User: The target is a MaoC-like domain-containing protein from Lactobacillales: MKIYKQINERDLVNYLKISYDTNPLHSLEQPIIPGNLLLYLLEKMYQKTYQEQLTYLKVTFFSPAVLQEILCFDFNQKTFQINDTNQKMILKGVWNK
The starting antibody Fv is: VH: QVQLQESGPGLVEPSGTLSLTCAVSGGSISDGNKWTWVRQTPGTGLEWIGEISSSGSTDYNPSLKSRVTISVDKSKNQFSLKLSSVIAADTAAYYCARLRPSRLYLDYWGQGTLVTVSS VL: DIQMTQSPSSLSASVGDRVSITCRASQNVGELLNWYQQKPGKAPKLLINAATDLGSGVPSRVSGSGSGTDFTLTISSLQSEDFATYYCQQAMFQPPTFGQGTKVEIK

Backbone model:
Amino acid sequence: MKIYKQINERDLVNYLKISYDTNPLHSLEQPIIPGNLLLYLLEKMYQKTYQEQLTYLKVTFFSPAVLQEILCFDFNQKTFQINDTNQKMILKGVWNK
Amino acid sequence: QVQLQESGPGLVEPSGTLSLTCAVSGGSISDGNKWTWVRQTPGTGLEWIGEISSSGSTDYNPSLKSRVTISVDKSKNQFSLKLSSVIAADTAAYYCARLRPSRLYLDYWGQGTLVTVSS
Amino acid sequence: DIQMTQSPSSLSASVGDRVSITCRASQNVGELLNWYQQKPGKAPKLLINAATDLGSGVPSRVSGSGSGTDFTLTISSLQSEDFATYYCQQAMFQPPTFGQGTKVEIK
């Protein structure tokens, strides 16, 4: 399953309010998207696609993603990864059910 | 500016292999864009076949994935489509196009070539 | 796969008319929606990307609007060169999918 999504300023602001994340990297002129926001979106996409819950996941982060980038959310029932549209790896990992 | 042109046989026998090449001129195939095949029939309309990056990374329509191979030849500034085990339903106009990754749209298209599957 | 449904399937209009074509996605596709124009015997031509952004060389009488599931292509003053078939295409879900087309005929 591949889903493309651009994370806008509203998505980031809403996440920061809910999470109480005060990391200054997320408040820059070109904010870095919190890794936990990306994982939250992956979990929501997984649940909508497969209609099952996850217990936890194992993730490896490679490169930061910044606001307004279109990201490719590529996942199945075993593994996941996020790239930009130029194949730069942002993160990858495996699901635990 | 950038121009794309399809070439290849217009007639293919059933169970044979459809083989097309897209020549890119006025620009480099290694310019950071992706290169796409789309086909069109009255029955199925426009259908995305797949795409390739200049590094050779591919994505295919799941409905065709078992029969499709897209390749890139950077030295010739070309990319290609092979569709194996063709049937009458594969009769279509075939287009090559350039995918702009920034917003995921096809900005330049070739003129198209009709491929007919018949004995 | 995401189904893209265009309305109407065809229409006839006069030069100078305002024309609107709708496109509905079976799921939320955000703003990743493109519009293409195709004239008989020609390849499709990009008109709109990202729901609202005009392609290069596209006249300002053409505009796009919408987000999520409902999108509209509008031609504010139809010209004779606008006789064509128009296709929407979602780019959020792979495979990208196209609407069935809307044929615009000029009287």
Where do they meet?

Advisor: The site covers the target's strand beginning at K2, nearby I70, and the stretch from T85 to Q87. Numbering is sequential along each chain, and antibody residues carry VH or VL. The backbones of VL M92 and VL Q94 hydrogen-bond to those of Y4 and K2, while VH D59 forms a salt bridge with K2. All structures and outcomes here are computed, with no experiment behind them.

User: What does VH S53L + VH L104F do?

Advisor: It is predicted to impair binding severely. Originally VH S53 grazes Q87 and VH L104, in CDR-H3, rests against Y4. The mutant cannot be placed reliably on the target, so crowding by the larger side chains is only a guess, and neither replacement can be singled out.

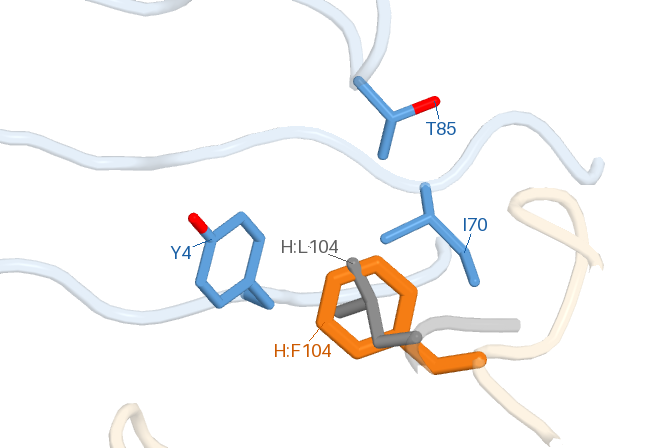
VH L104F beside Y4, I70 and T85, with the old side chain gray, the new one orange and target residues blue. These views use one predicted model apiece and draw its polar contacts as dashes; a bond that most other predictions lack is treated as absent in the text.

User: What about VH S57A?

Advisor: Computed binding stays about level. Alanine removes the CDR-H2 hydroxyl that hydrogen-bonds to Q87 and leaves a faint contact, suggesting that this bond contributes little. The start remains the running best.

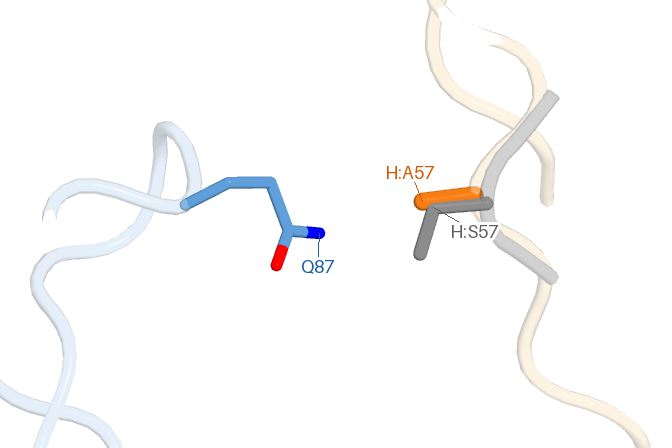
VH S57A beside target Q87.

User: And VH E51D + VH R103Y?

Advisor: This mutant is expected to hurt. VH E51 brushes Y4, whereas the shorter aspartate has no lasting target contact. Tyrosine lies against I70 as arginine does, and the bond from VH S57 to Q87 disappears. That bond seems dispensable, so the contacts leave the decline largely unexplained.

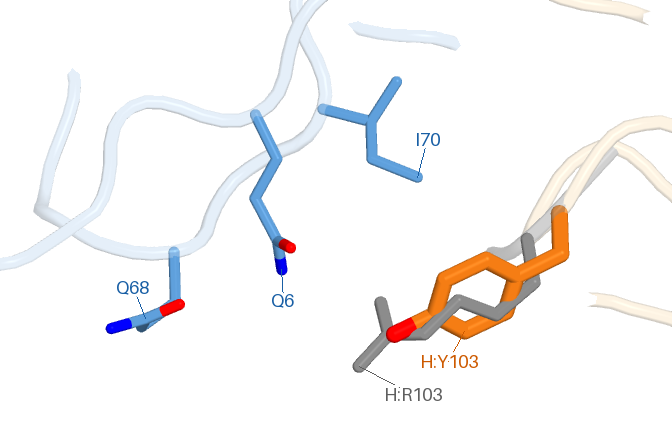
VH R103Y with target Q6, Q68 and I70.

User: How does VH E51Y + VH S102Y fare?

Advisor: It is far less likely to bind, by the model. The original residues only skim Y4 and I70, respectively, and with both tyrosines no dependable arrangement of the complex emerges. There may be too little room for one or both rings.

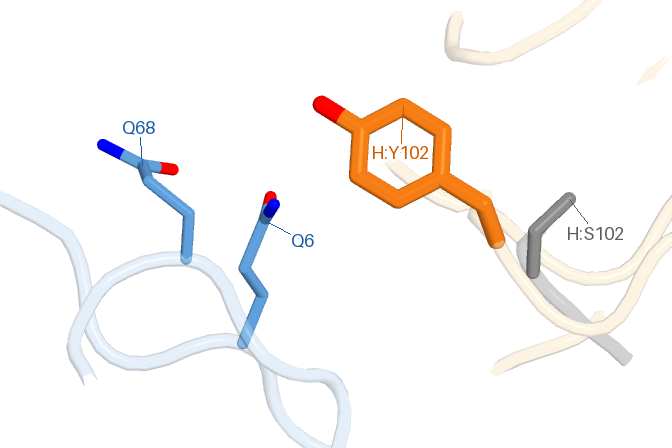
VH S102Y near target Q6 and Q68.

User: What happens with VH R103I + VH L104Y?

Advisor: Computed binding goes down sharply. In the running best, these CDR-H3 neighbors sit against I70 and Y4; the mutant has no trustworthy placement. Together with VH L104F, this hints that an aromatic ring fits poorly in place of that leucine, though neither ring is tested alone.

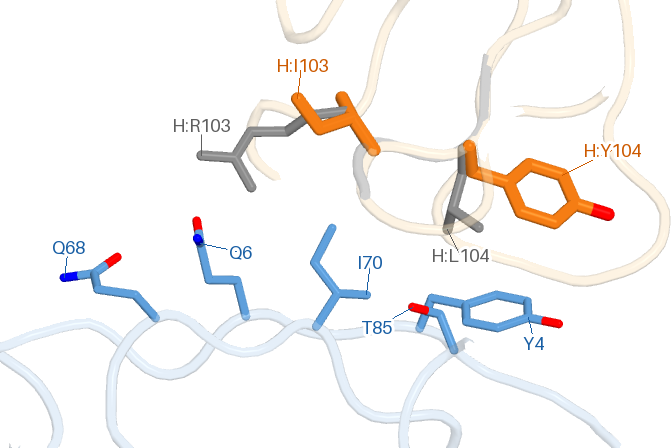
VH R103I + VH L104Y laid onto the earlier design's pose, with target Y4, Q6, Q68, I70 and T85.

User: What about VH S57N + VH P101T?

Advisor: This is predicted to improve binding and becomes the running best. Threonine in CDR-H3 keeps proline's packing and backbone hydrogen bond with T85, and adds a hydrogen bond to N86. VH L104 also settles against I70, while VH N57 gives up serine's bond to Q87. A small polar side chain plausibly suits this polar target loop, but the gain belongs to the pair.

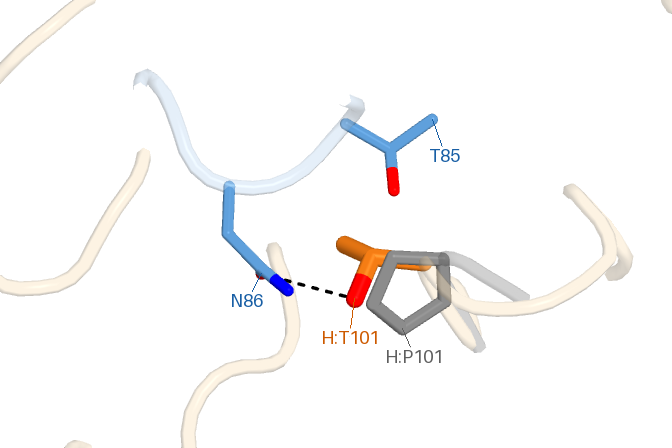
VH P101T beside target T85 and N86.

User: What does VH K34R do on that background?

Advisor: Predicted binding hardly moves, so lysine stays. This CDR-H1 residue lightly touches T85 and Q87. Arginine keeps the positive charge and also reaches Y4, but all its contacts remain marginal.

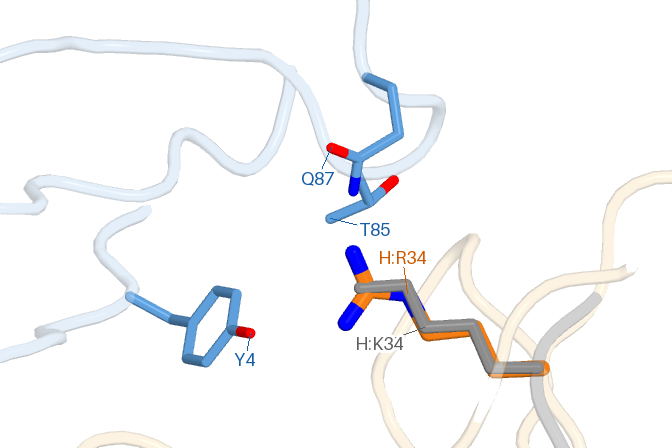
VH K34R with target Y4, T85 and Q87.

User: And VH S102G + VH R103I?

Advisor: The pair is expected to hurt. VH S102 only grazes I70 and T85; glycine makes a backbone hydrogen bond to T85, but VH T101 loses its own. Isoleucine merely brushes I70, as arginine does in this background, and VL Q94 gains packing against Y4. Glycine's flexibility may rearrange the loop unfavorably, although isoleucine could also be responsible.

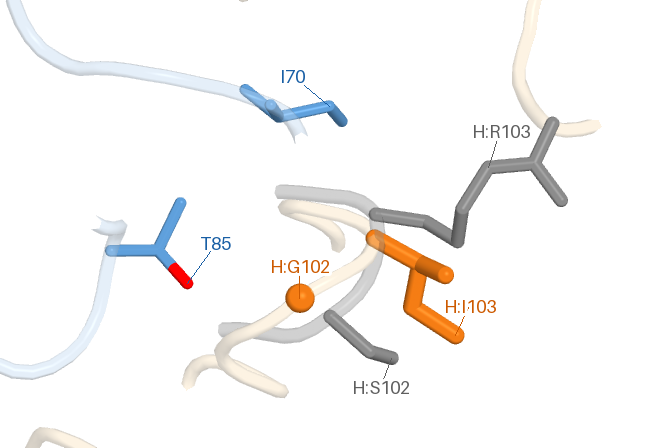
VH S102G + VH R103I beside target I70 and T85.

User: How does VH S53N + VH S102K fare?

Advisor: Computed binding goes up, and both replacements join the running best. VH S53 has no stable contact here, whereas asparagine hydrogen-bonds to N86. CDR-H1 engages too: the VH G32 backbone bonds to N86, and VH K34 lies against N86 while bonding to the T85 backbone. VH K102 only skims I70 and T85, like serine. The contacts point toward asparagine, whose amide can both donate and accept hydrogen bonds, but no mutant isolates it.

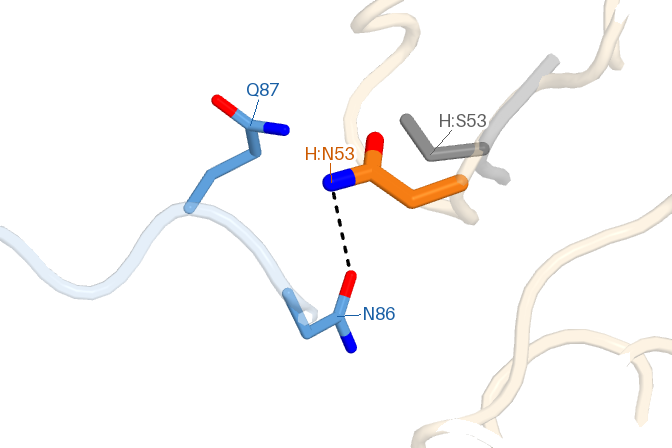
VH S53N near target N86 and Q87.

User: What happens with VL G30E?

Advisor: It is more likely to bind, by the model, and is carried into the running best. Glycine at this CDR-L1 position has no persistent target contact, while glutamate forms a salt bridge with K5. As the only replacement, it earns the credit, probably by bringing a negative charge within reach of that lysine.

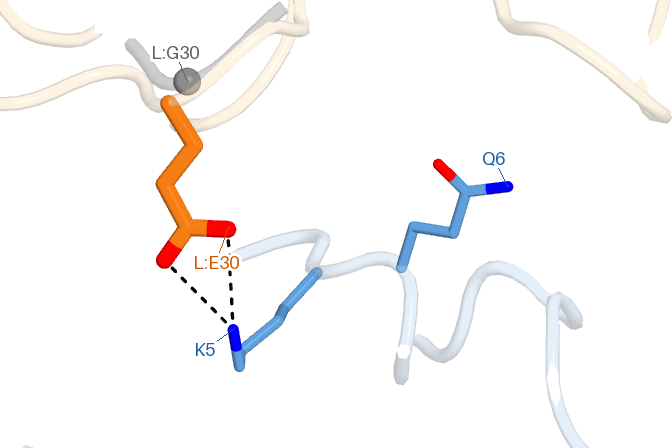
VL G30E beside target K5 and Q6.

User: What about VH E51L + VH N57S?

Advisor: This mutant is predicted to impair binding. Leucine loses glutamate's light touch on Y4. VH N57 by now packs against Q87, and serine trades that for a hydrogen bond. VH T101 regains a bond to N86, but VH N53 loses its bond there and VH K34 its packing. The disturbance around N86 may be the cost, and either replacement could cause it.

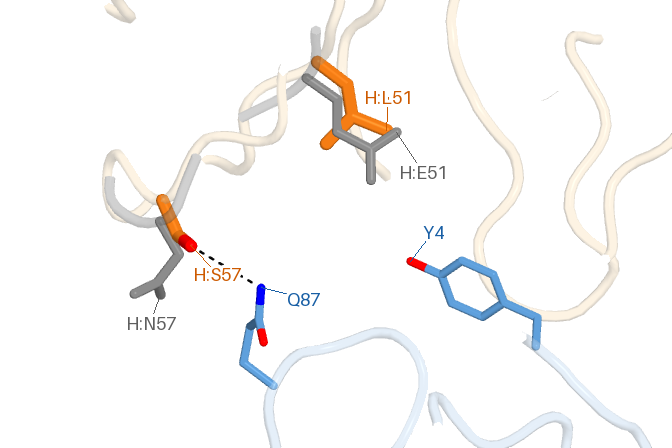
VH E51L + VH N57S with target Y4 and Q87.

User: And VH G32R?

Advisor: Computed binding is essentially unchanged, and glycine is retained. The hydrogen bond to N86 comes from the backbone, so arginine makes it too. VH T101 picks up packing against T85, without an evident benefit.

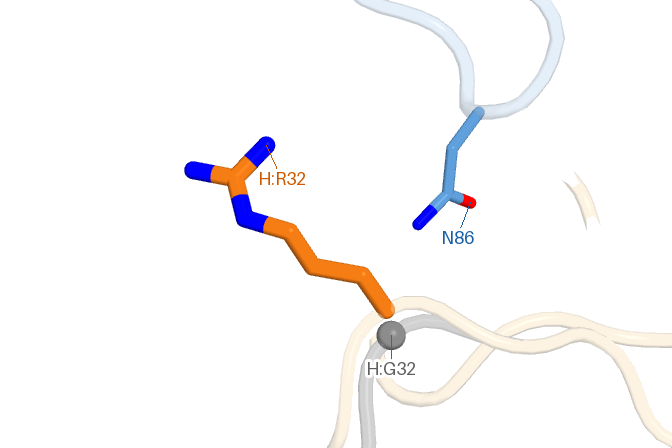
VH G32R beside target N86.

User: What does VH R103F do?

Advisor: It is expected neither to help nor to hurt, so arginine stays. Both side chains make only glancing contact with I70, suggesting that this position does not need a positive charge in the running best.

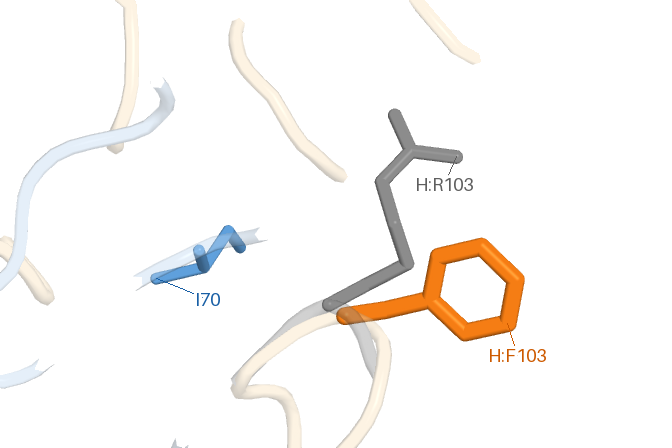
VH R103F near target I70.

User: How does VH I29V + VH S55D fare?

Advisor: It is about as likely to bind, by the model, and is not carried forward. Neither position, in CDR-H1 and CDR-H2 respectively, holds a target contact before or after. That probably explains why trimming one side chain and charging the other matters little.

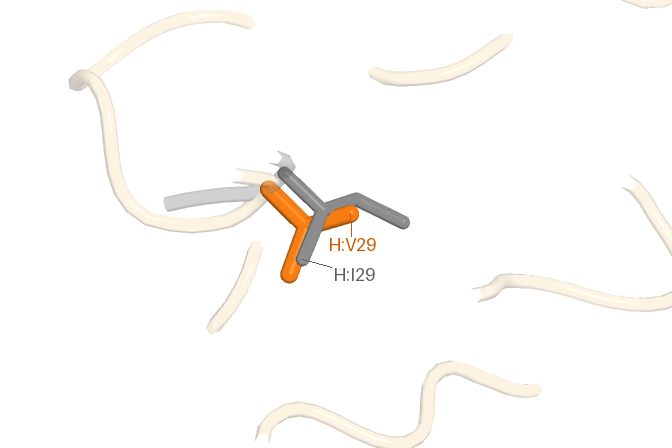
VH I29V, with no target residue close enough to be drawn.

User: What about VH K34L + VL F93Y?

Advisor: Computed binding goes down. Leucine lacks lysine's amino group and loses both the bond to the T85 backbone and the packing against N86, keeping just a slight touch on T85. The bond from VH N53 to N86 also goes. VL Y93 rests on I3 as phenylalanine does, so the VH replacement looks the likelier cause, though it is not tested alone.

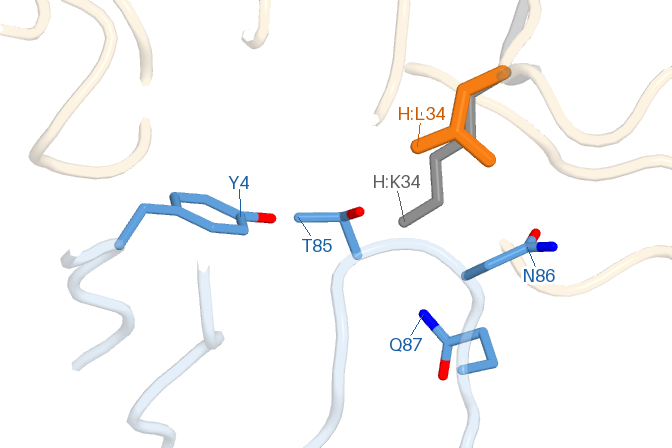
VH K34L with target Y4, T85, N86 and Q87.

User: Which design is best overall?

Advisor: The one carrying VH S53N + VH S57N + VH P101T + VH S102K + VL G30E, which together are predicted to improve binding greatly over the start, with a confidently modelled interface.
Its sequence is: VH: QVQLQESGPGLVEPSGTLSLTCAVSGGSISDGNKWTWVRQTPGTGLEWIGEINSSGNTDYNPSLKSRVTISVDKSKNQFSLKLSSVIAADTAAYYCARLRTKRLYLDYWGQGTLVTVSS VL: DIQMTQSPSSLSASVGDRVSITCRASQNVEELLNWYQQKPGKAPKLLINAATDLGSGVPSRVSGSGSGTDFTLTISSLQSEDFATYYCQQAMFQPPTFGQGTKVEIK

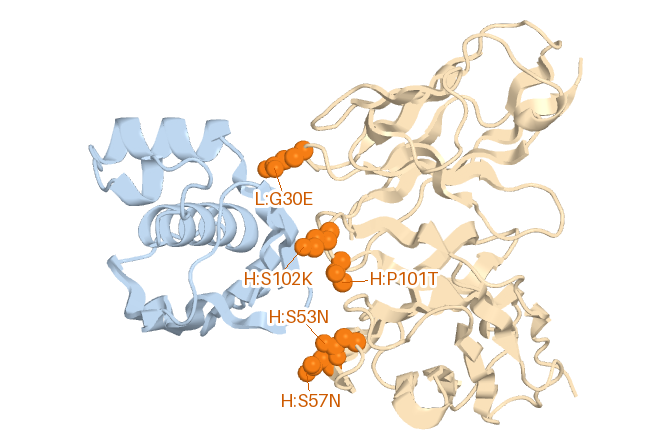
The whole final complex, with the target pale blue, the binder pale orange and side chains that differ from the start as orange spheres.

User: What does this target want from a binder?

Advisor: Along the target's first strand, the predictions favor backbone pairing through VL M92 and VL Q94, with acidic VH D59 and VL E30 meeting K2 and K5. Hydrophobic side chains cover the residues between: VL M92 and VL F93 on I3, and VL L32 and VH L104 on Y4, with VH L104 also reaching I70 and T85.

Around T85 to Q87, they favor polar partners: amides at VH N53 and VH N57, lysine at VH K34, and backbone hydrogen bonds from VH G32 and VH T101. Some variation is tolerated at VH G32 and VH R103, without predicted gain.

They disfavor mutants that replace VH E51, put an aromatic ring in place of VH L104, put leucine at VH positions 34 or 53, or put glycine or tyrosine at VH position 102. Each of those warnings comes from paired replacements, so it remains tentative for the individual residue.